# Reshaping a minibinder for Cys-tRNA(Pro)/Cys-tRNA(Cys) deacylase

The target is Cys-tRNA(Pro)/Cys-tRNA(Cys) deacylase from Spirochaetota.

Target sequence: MKEIKTNAMRLLEQKKISFEVVEYEFDEEHLDAVHASMSAGLNPEMVYKTIVMKGSSNNLYVFVTPAEFTISLKKARSLTGEKEIELLKLDQLLKYTGYIRGGCSPLGMIKQYPTFIESLAELEDYIYVSAGKRGLQIKITPADLQMATGAVFADFT

Starting minibinder: SKKKKRKEKIFDDDEDEDGWNKQAFPELFRSKGLDPKLFEELRKEGKKKGLRSFIIMLREVGVTDADFLAAFNAR

The two are predicted to dock like this:
């Protein structure tokens, strides 16, 4: 489907931010960002996944992290001030973000949530994040991603 | 471009004034209660393993990314 515009792409265009779209093959058993990086022929260190977490206050938080890394719950609690924090249940993802698993972008969610980008991203000229649809990645500079999301760079892995 | 390797200059021993302030990191380490010689040990290891690994090693000894950036940019 050529010329598809996702919410993520629309946000970047509205902000006049340069980006590139990269396509990749997927199937329903291989929806993770590491697989996406291999399918697209990308360096997996530059591919970032978007994880939505829910605090005990019922607030939601967005974490953008290298695909191969795991979020530290201790650091996530400290960063957010939440007493407890856990992954948002998959059956709630669409409702709160407008995205489905394997296609969750930090860009263009239906609501604004506090967003954190792993500060390792600042070591790269650009990174890849979901474009908001399975099979599509966005290539963008870390600074532009931060500007587009209002994110804070942090250590949480 | 080759000019975009700014943070990797942390591994250079270049005495050019456009480099990084070699006194800022020993001072930072002392302020954290760390042996200043540890900075050089980590720097040597980081030169072998790369900038990402170096930053992770700094985190493990209590030097934050903000600490690193502030010290690296100090004049």
């Amino acid at each position: 489907m050529k010329e598809i515009k996702t919410n993520a792409m629309r946000l970047l265009e509205q902000k006049k931010i340069s980006f590139e779209v990269v396509e990749y093959e997927f199937d329903e058993e291989h929806l993770d960002a590491v697989h996406a990086s291999m399918s697209a022929g990308l360096n997996p260190e530059m591919v970032y996944k978007t994880i939505v977490m829910k605090g005990s206050s019922n607030n939601l938080y967005v974490f953008v992290t290298p695909a191969e890394f795991t979020i530290s719950l201790k650091k996530a609690r400290s960063l957010t001030g939440e007493k407890e924090i856990e992954l948002l249940k998959l059956d709630q993802l669409l409702k709160y973000t407008g995205y489905i698993r394997g296609g969750c972008s930090p860009l263009g969610m239906i609501k604004q949530y506090p967003t954190f980008i792993e500060s390792l991203a600042e070591l790269e000229d650009y990174i890849y994040v979901s474009a908001g649809k399975r099979g599509l990645q966005i290539k963008i500079t870390p600074a532009d991603l931060q500007m587009a999301t209002g994110a804070v760079f942090a250590d949480f892995t | 471009s080759k000019k975009k390797k700014r943070k990797e200059k942390i591994f250079d021993d270049d005495e050019d004034e456009d480099g990084w302030n070699k006194q800022a990191f020993p001072e930072l380490f002392r302020s954290k209660g760390l042996d200043p010689k540890l900075f050089e040990e980590l720097r040597k290891e980081g030169k072998k393993k790369g900038l990402r690994s170096f930053i992770i090693m700094l985190r493990e000894v209590g030097v934050t990314d903000a600490d690193f950036l502030a010290a690296f940019n100090a004049r």

All structures and outcomes described here come from computation, and none has been measured by experiment.

## 1. Arg52His

Replacing Arg52 in the binder's helix 4 with histidine is predicted to be deleterious. The arginine lies against target Glu45 and hydrogen-bonds to its backbone. A shorter, stiffer histidine may not span that distance, although the mutant cannot be placed reliably enough to tell. The starting design remains the baseline.

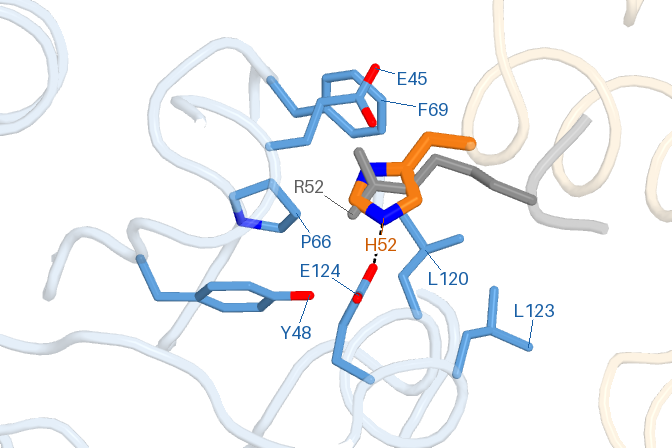
Arg52His near target Glu45, Phe69 and Leu123, with the old side chain in gray, the new one in orange and target residues in blue. Only one of the repeated predictions is pictured each time, with dashes for its possible hydrogen bonds; some don't hold up in repeat predictions, and the text doesn't count them.

## 2. Ile55Val

Ile55Val, also in helix 4, comes out ahead in the prediction. Valine is one carbon smaller but touches the same target residues, Leu120 and Leu123, and binder Ile56 now reaches Leu120 too. The trim may let the helix settle more snugly, even though it brings like charges together: binder Arg59 near target Lys75, and binder Asp65 near target Glu118. Val55 joins the baseline.

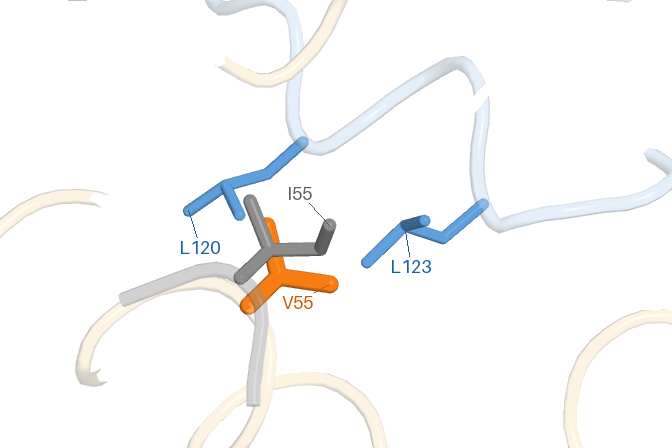
Ile55Val beside target Leu120 and Leu123.

## 3. Phe68Asn

With Phe68Asn in helix 5, the binder ranks far worse. The phenyl ring rests on target Leu123, whereas the small, polar asparagine finds no lasting partner. Among other shifts, binder Lys5 loses its salt bridge to target Glu124. Uncovering a hydrophobic part of the target is probably the main cost, and Phe68 stays.

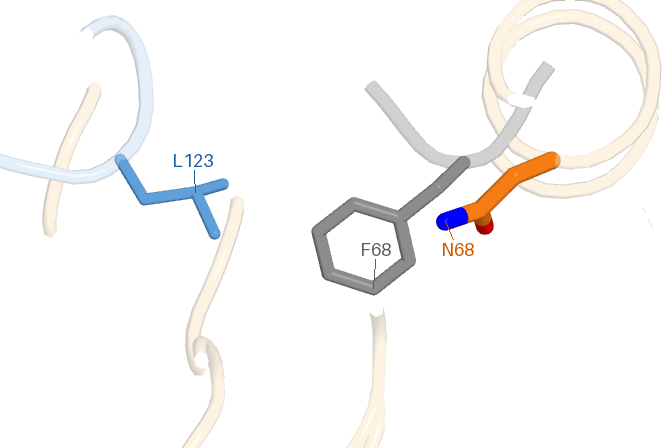
Phe68Asn with target Leu123.

## 4. Asp65Glu

Lengthening an acidic side chain in helix 5 with Asp65Glu puts the mutant behind in the prediction. Both residues touch target Ser119 and hydrogen-bond to it, and glutamate avoids the close approach to target Glu118. However, binder Leu51 loses contact with target Leu123, which suggests that fitting the longer chain disturbs packing elsewhere. The substitution is dropped.

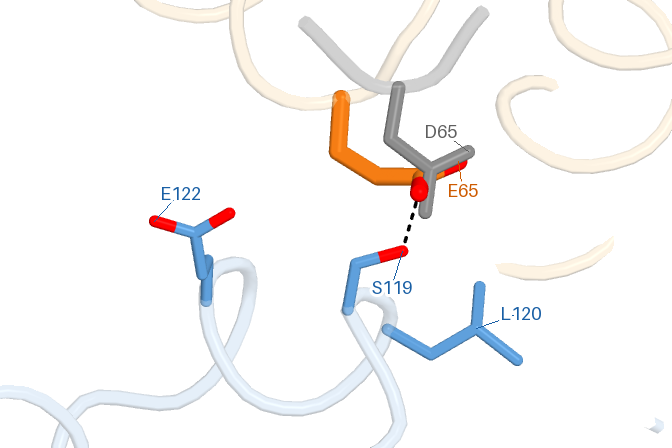
Asp65Glu near target Ser119, Leu120 and Glu122.

## 5. Lys5His

Lys5His, in the binder's helix 1, is predicted to be neutral. The lysine's salt bridge with target Glu124 gives way to simple contact between histidine and the same residue. Either that contact compensates or the charge pair is worth little, as is common for salt bridges exposed to water. The baseline keeps Lys5.

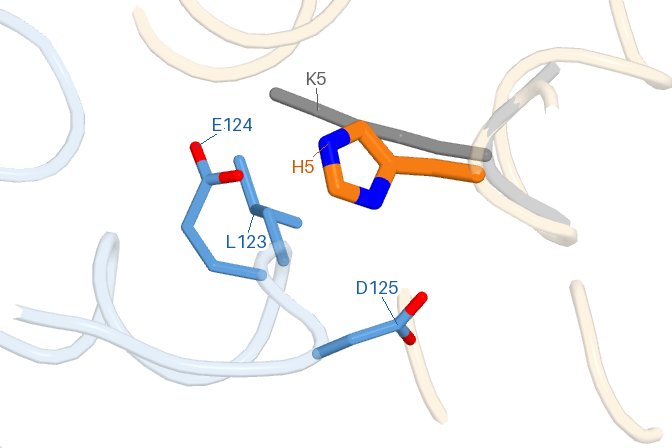
Lys5His alongside target Leu123, Glu124 and Asp125.

## 6. Asp65Gly

The Asp65Gly mutant, which removes this helix 5 side chain altogether, ranks worse. Glycine makes a backbone hydrogen bond to target Asp155 but gives up the contacts with target Ser119, and binder Ile56 comes away from target Leu120. Lost packing, perhaps along with glycine's low helix propensity, seems to outweigh any relief from charge repulsion. The baseline is unchanged.

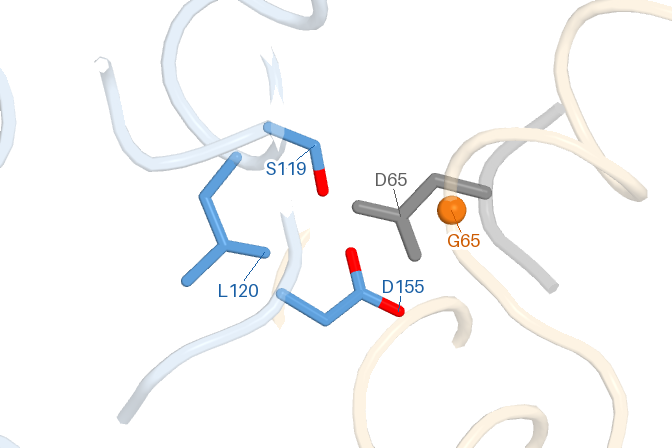
Asp65Gly with target Ser119, Leu120 and Asp155.

## 7. Val55Phe

Val55Phe in helix 4 is predicted to be strongly deleterious. Valine fits against target Leu120 and Leu123, while the mutant's arrangement is too uncertain for its contacts to be read. Since valine also outranks the larger isoleucine, the likely explanation is that there is little room here, and none for an aromatic ring. Val55 is retained.

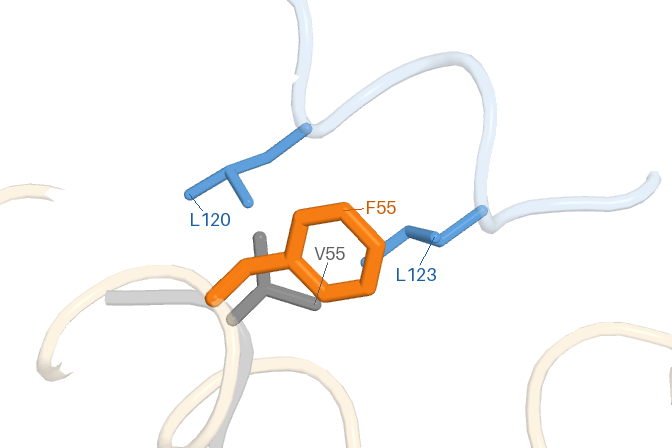
Val55Phe next to target Leu120 and Leu123.

## 8. Asp65Val

Asp65Val in helix 5 is predicted to be beneficial. Valine cannot keep the hydrogen bond to target Ser119, but it still sits against that residue and puts no negative charge near target Glu118. Binder Val55 does lose its contact with target Leu120. Glutamate and glycine also end the close charge pairing, so valine's advantage probably lies in doing so with a compact side chain that still packs. Val65 is carried forward.

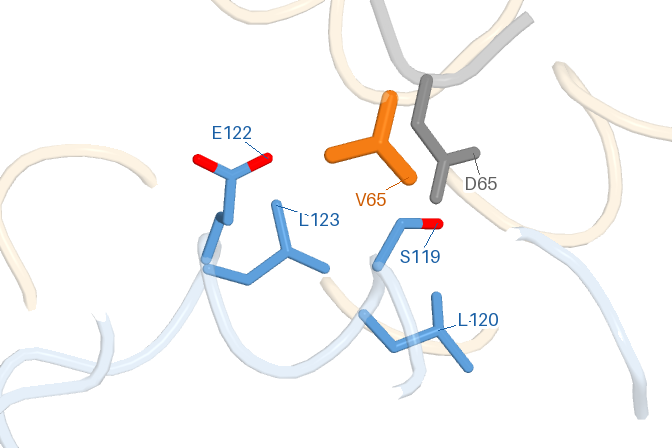
Asp65Val among target Ser119, Leu120, Glu122 and Leu123.

## 9. Val65Tyr

Val65Tyr, at the same helix 5 site, comes out far behind the new baseline. Tyrosine actually touches more of the target, covering Ser119, Glu122 and Leu123, while its backbone hydrogen-bonds to Asp155. Elsewhere, though, binder Lys5, Lys7 and Arg52 part from target Glu124, Leu123 and Phe69, respectively. The ring appears to push the binder into a poorer fit, which new contacts from its Arg52 and Arg59 do not rescue. Valine stays.

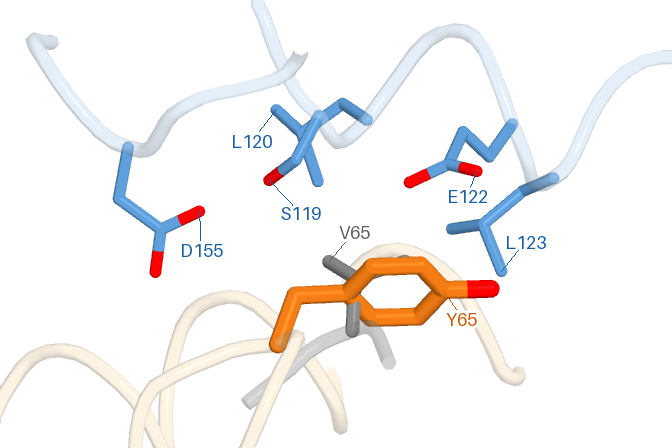
Val65Tyr with target Ser119, Glu122, Leu123 and Asp155.

## 10. Lys4Arg

The conservative helix 1 substitution Lys4Arg leaves the ranking about where it is. Neither side chain holds a consistent contact with the target in this baseline, and the positive charge is preserved, so there is little reason to expect a difference. Arginine is not adopted.

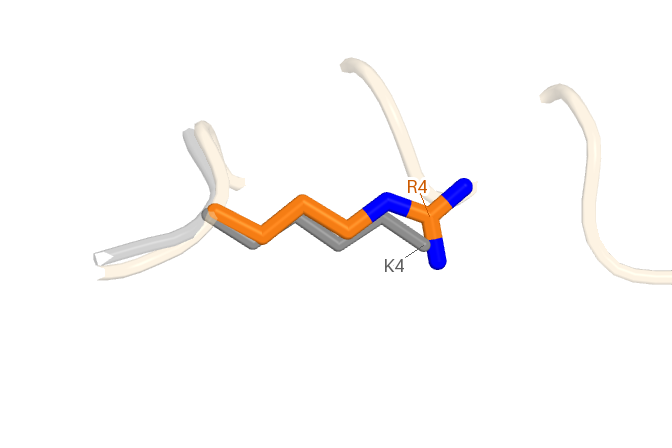
Lys4Arg on the binder, with no target residue close enough to be drawn.

## 11. Lys7Leu

The binder ranks better with Lys7Leu in helix 1. Both residues lean on target Leu123, but leucine offers a branched, uncharged surface that plausibly suits it better. The start of the helix also engages: the backbone of binder Lys2 hydrogen-bonds to target Asp125, and binder Lys3 touches target Leu123 and bonds to the backbone of target Glu122. These gains seem to outweigh the loss of binder Lys5's salt bridge and of binder Leu51's contact with target Leu123. Leu7 enters the baseline.

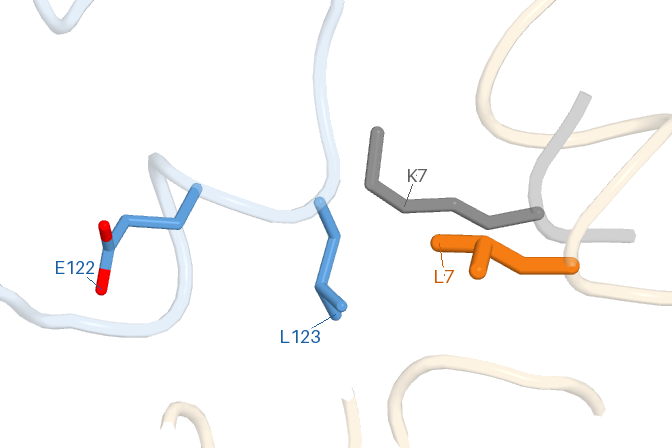
Lys7Leu beside target Glu122 and Leu123.

## 12. Lys4Tyr

Lys4Tyr in helix 1 comes out about level in the prediction. In the current baseline, Lys4 forms salt bridges with target Glu45 and Glu124. Tyrosine trades these for packing against target Leu123 and Glu124 and a main-chain hydrogen bond with Leu123, while binder Ser1 and Lys3 add contacts nearby. The two arrangements look similarly useful, and Lys4 remains.

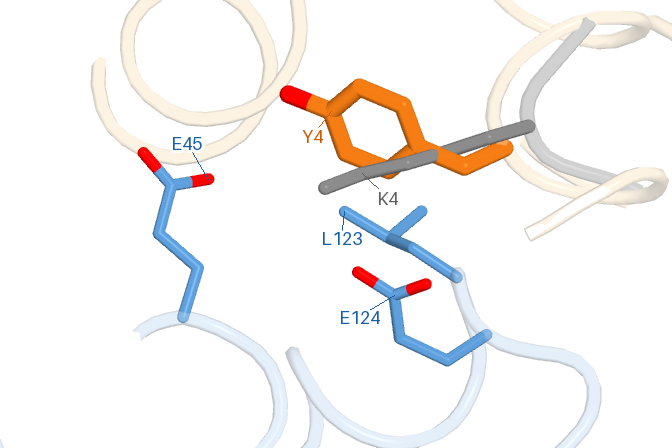
Lys4Tyr near target Glu45, Leu123 and Glu124.

## 13. Val65Phe

Val65Phe in helix 5 ranks far worse than the baseline. The ring abandons target Ser119 for Glu122 and Leu123. Binder Leu7 and Phe68 both lose their hold on target Leu123, and binder Lys4, Leu51 and Arg52 meet it instead. Tyrosine fares similarly, which points to ring bulk as the problem, with or without a hydroxyl. Val65 is kept.

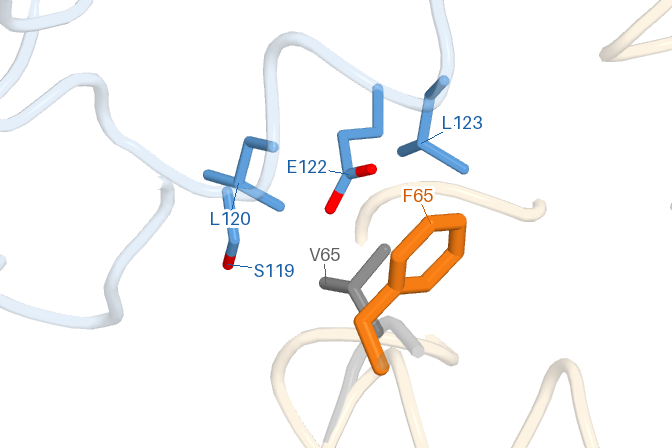
Val65Phe among target Ser119, Leu120, Glu122 and Leu123.

## 14. Phe68His

The helix 5 substitution Phe68His is predicted to be strongly deleterious. Histidine is aromatic but smaller and more polar, and it does not maintain the contact with target Leu123. Binder Leu7 also slips off that leucine, and binder Arg59 off target Leu120. Together with the asparagine mutant, this suggests that the site needs a large hydrophobic surface. Phe68 remains in place.

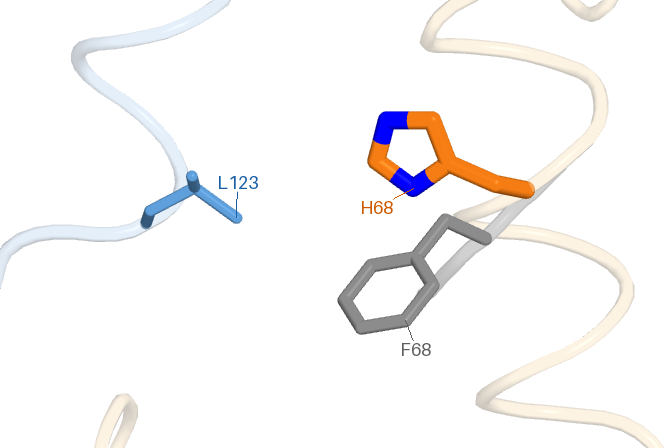
Phe68His next to target Leu123.

## 15. Arg52Met

Arg52Met in helix 4 ranks about the same as the baseline. Here arginine lies along target Glu45 and Phe69 and forms a salt bridge with target Glu68, whereas methionine turns to target Leu120. Positive charge is evidently dispensable. Given histidine's poorer showing on the starting design, length and flexibility may matter more. The baseline retains Arg52.

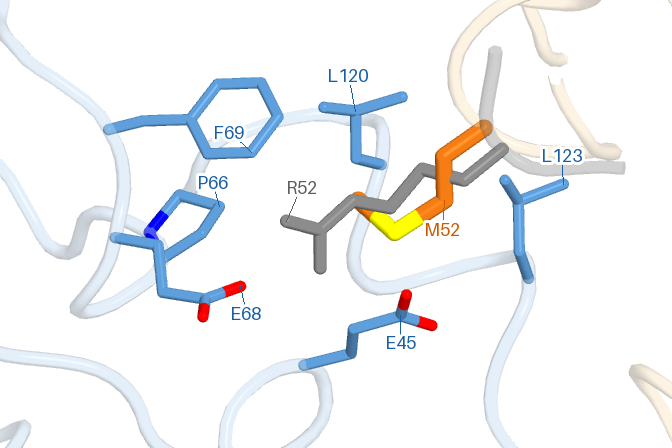
Arg52Met with target Glu45, Glu68, Phe69 and Leu120.

## 16. Leu69Asp

Leu69Asp in helix 5 comes out behind in the prediction. The leucine only grazes target Glu122 and aspartate makes no stable contact, so direct contacts explain little. Binder Phe68 does lose its grip on target Leu123, possibly because a new negative charge near an acidic surface shifts the helix. Leu69 stays.

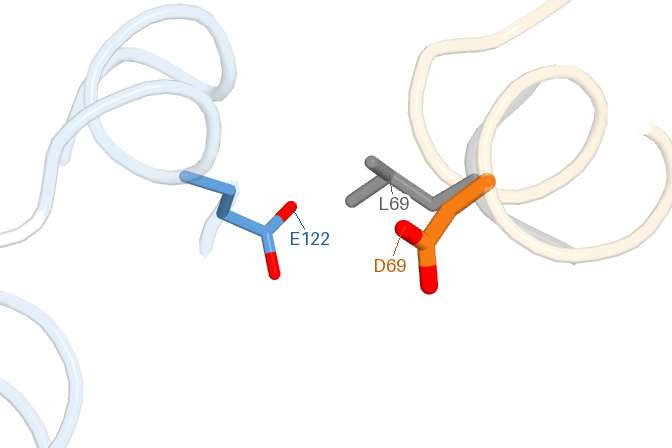
Leu69Asp near target Glu122.

## 17. Ile56Leu

Swapping isomers in helix 4 with Ile56Leu is predicted to be neutral. Either side chain nestles against target Phe69 and Leu120, although binder Arg59 no longer touches Leu120 in the mutant. The position of the branch appears to matter little between these two hydrophobic residues, and Ile56 is kept.

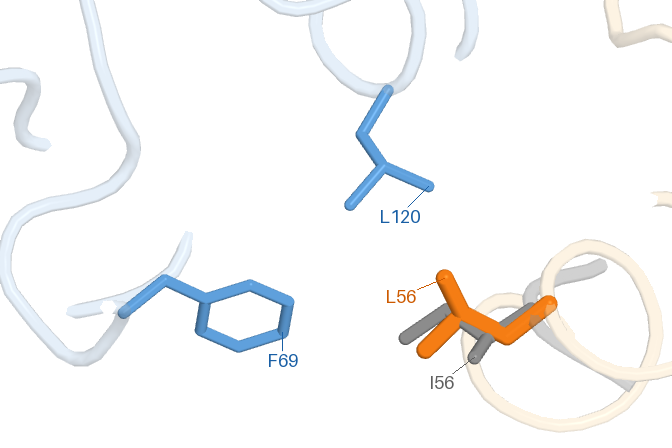
Ile56Leu beside target Phe69 and Leu120.

## The best design

The top-ranked design carries Lys7Leu, Ile55Val and Asp65Val. It ranks far better than the starting design, and its interface is predicted with confidence.

Final sequence: SKKKKRLEKIFDDDEDEDGWNKQAFPELFRSKGLDPKLFEELRKEGKKKGLRSFVIMLREVGVTVADFLAAFNAR

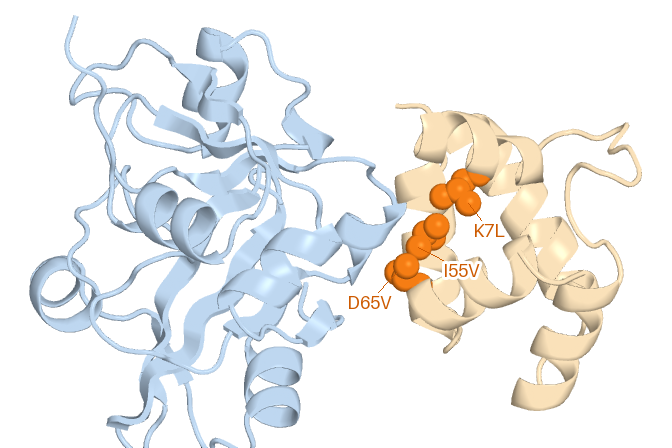
The final complex, with the target in pale blue, the binder in pale orange and the substituted side chains Leu7, Val55 and Val65 as orange spheres.

## What this target wants from a binder

The predictions favor well-fitted hydrophobic cover over target Leu123, Leu120 and Phe69. Binder Leu7, Val55 and Phe68 converge on Leu123 from three helices, while binder Ile56 meets the other two residues. Leucine is preferred to lysine at binder position 7, position 68 favors a large nonpolar ring, and position 56 accepts isoleucine or leucine. Compact valine is the best residue tried both at position 55 and at position 65, which faces target Ser119.

Around this patch the target is largely acidic. Binder Arg59 pairs with target Glu118 and Asp155, though no mutant tests it, and the start of helix 1 hydrogen-bonds to target Glu122 and Asp125. The salt bridges seen from binder positions 4, 5 and 52 can each be traded for packing at little predicted cost, with position 52 apparently preferring a long, flexible side chain.

The predictions disfavor aromatic rings at binder positions 55 and 65, acids or glycine at 65, smaller polar residues at 68, aspartate at 69 and histidine at 52. Extra contacts from one bulky side chain seem to be a poor bargain when they pull other binder residues off the target.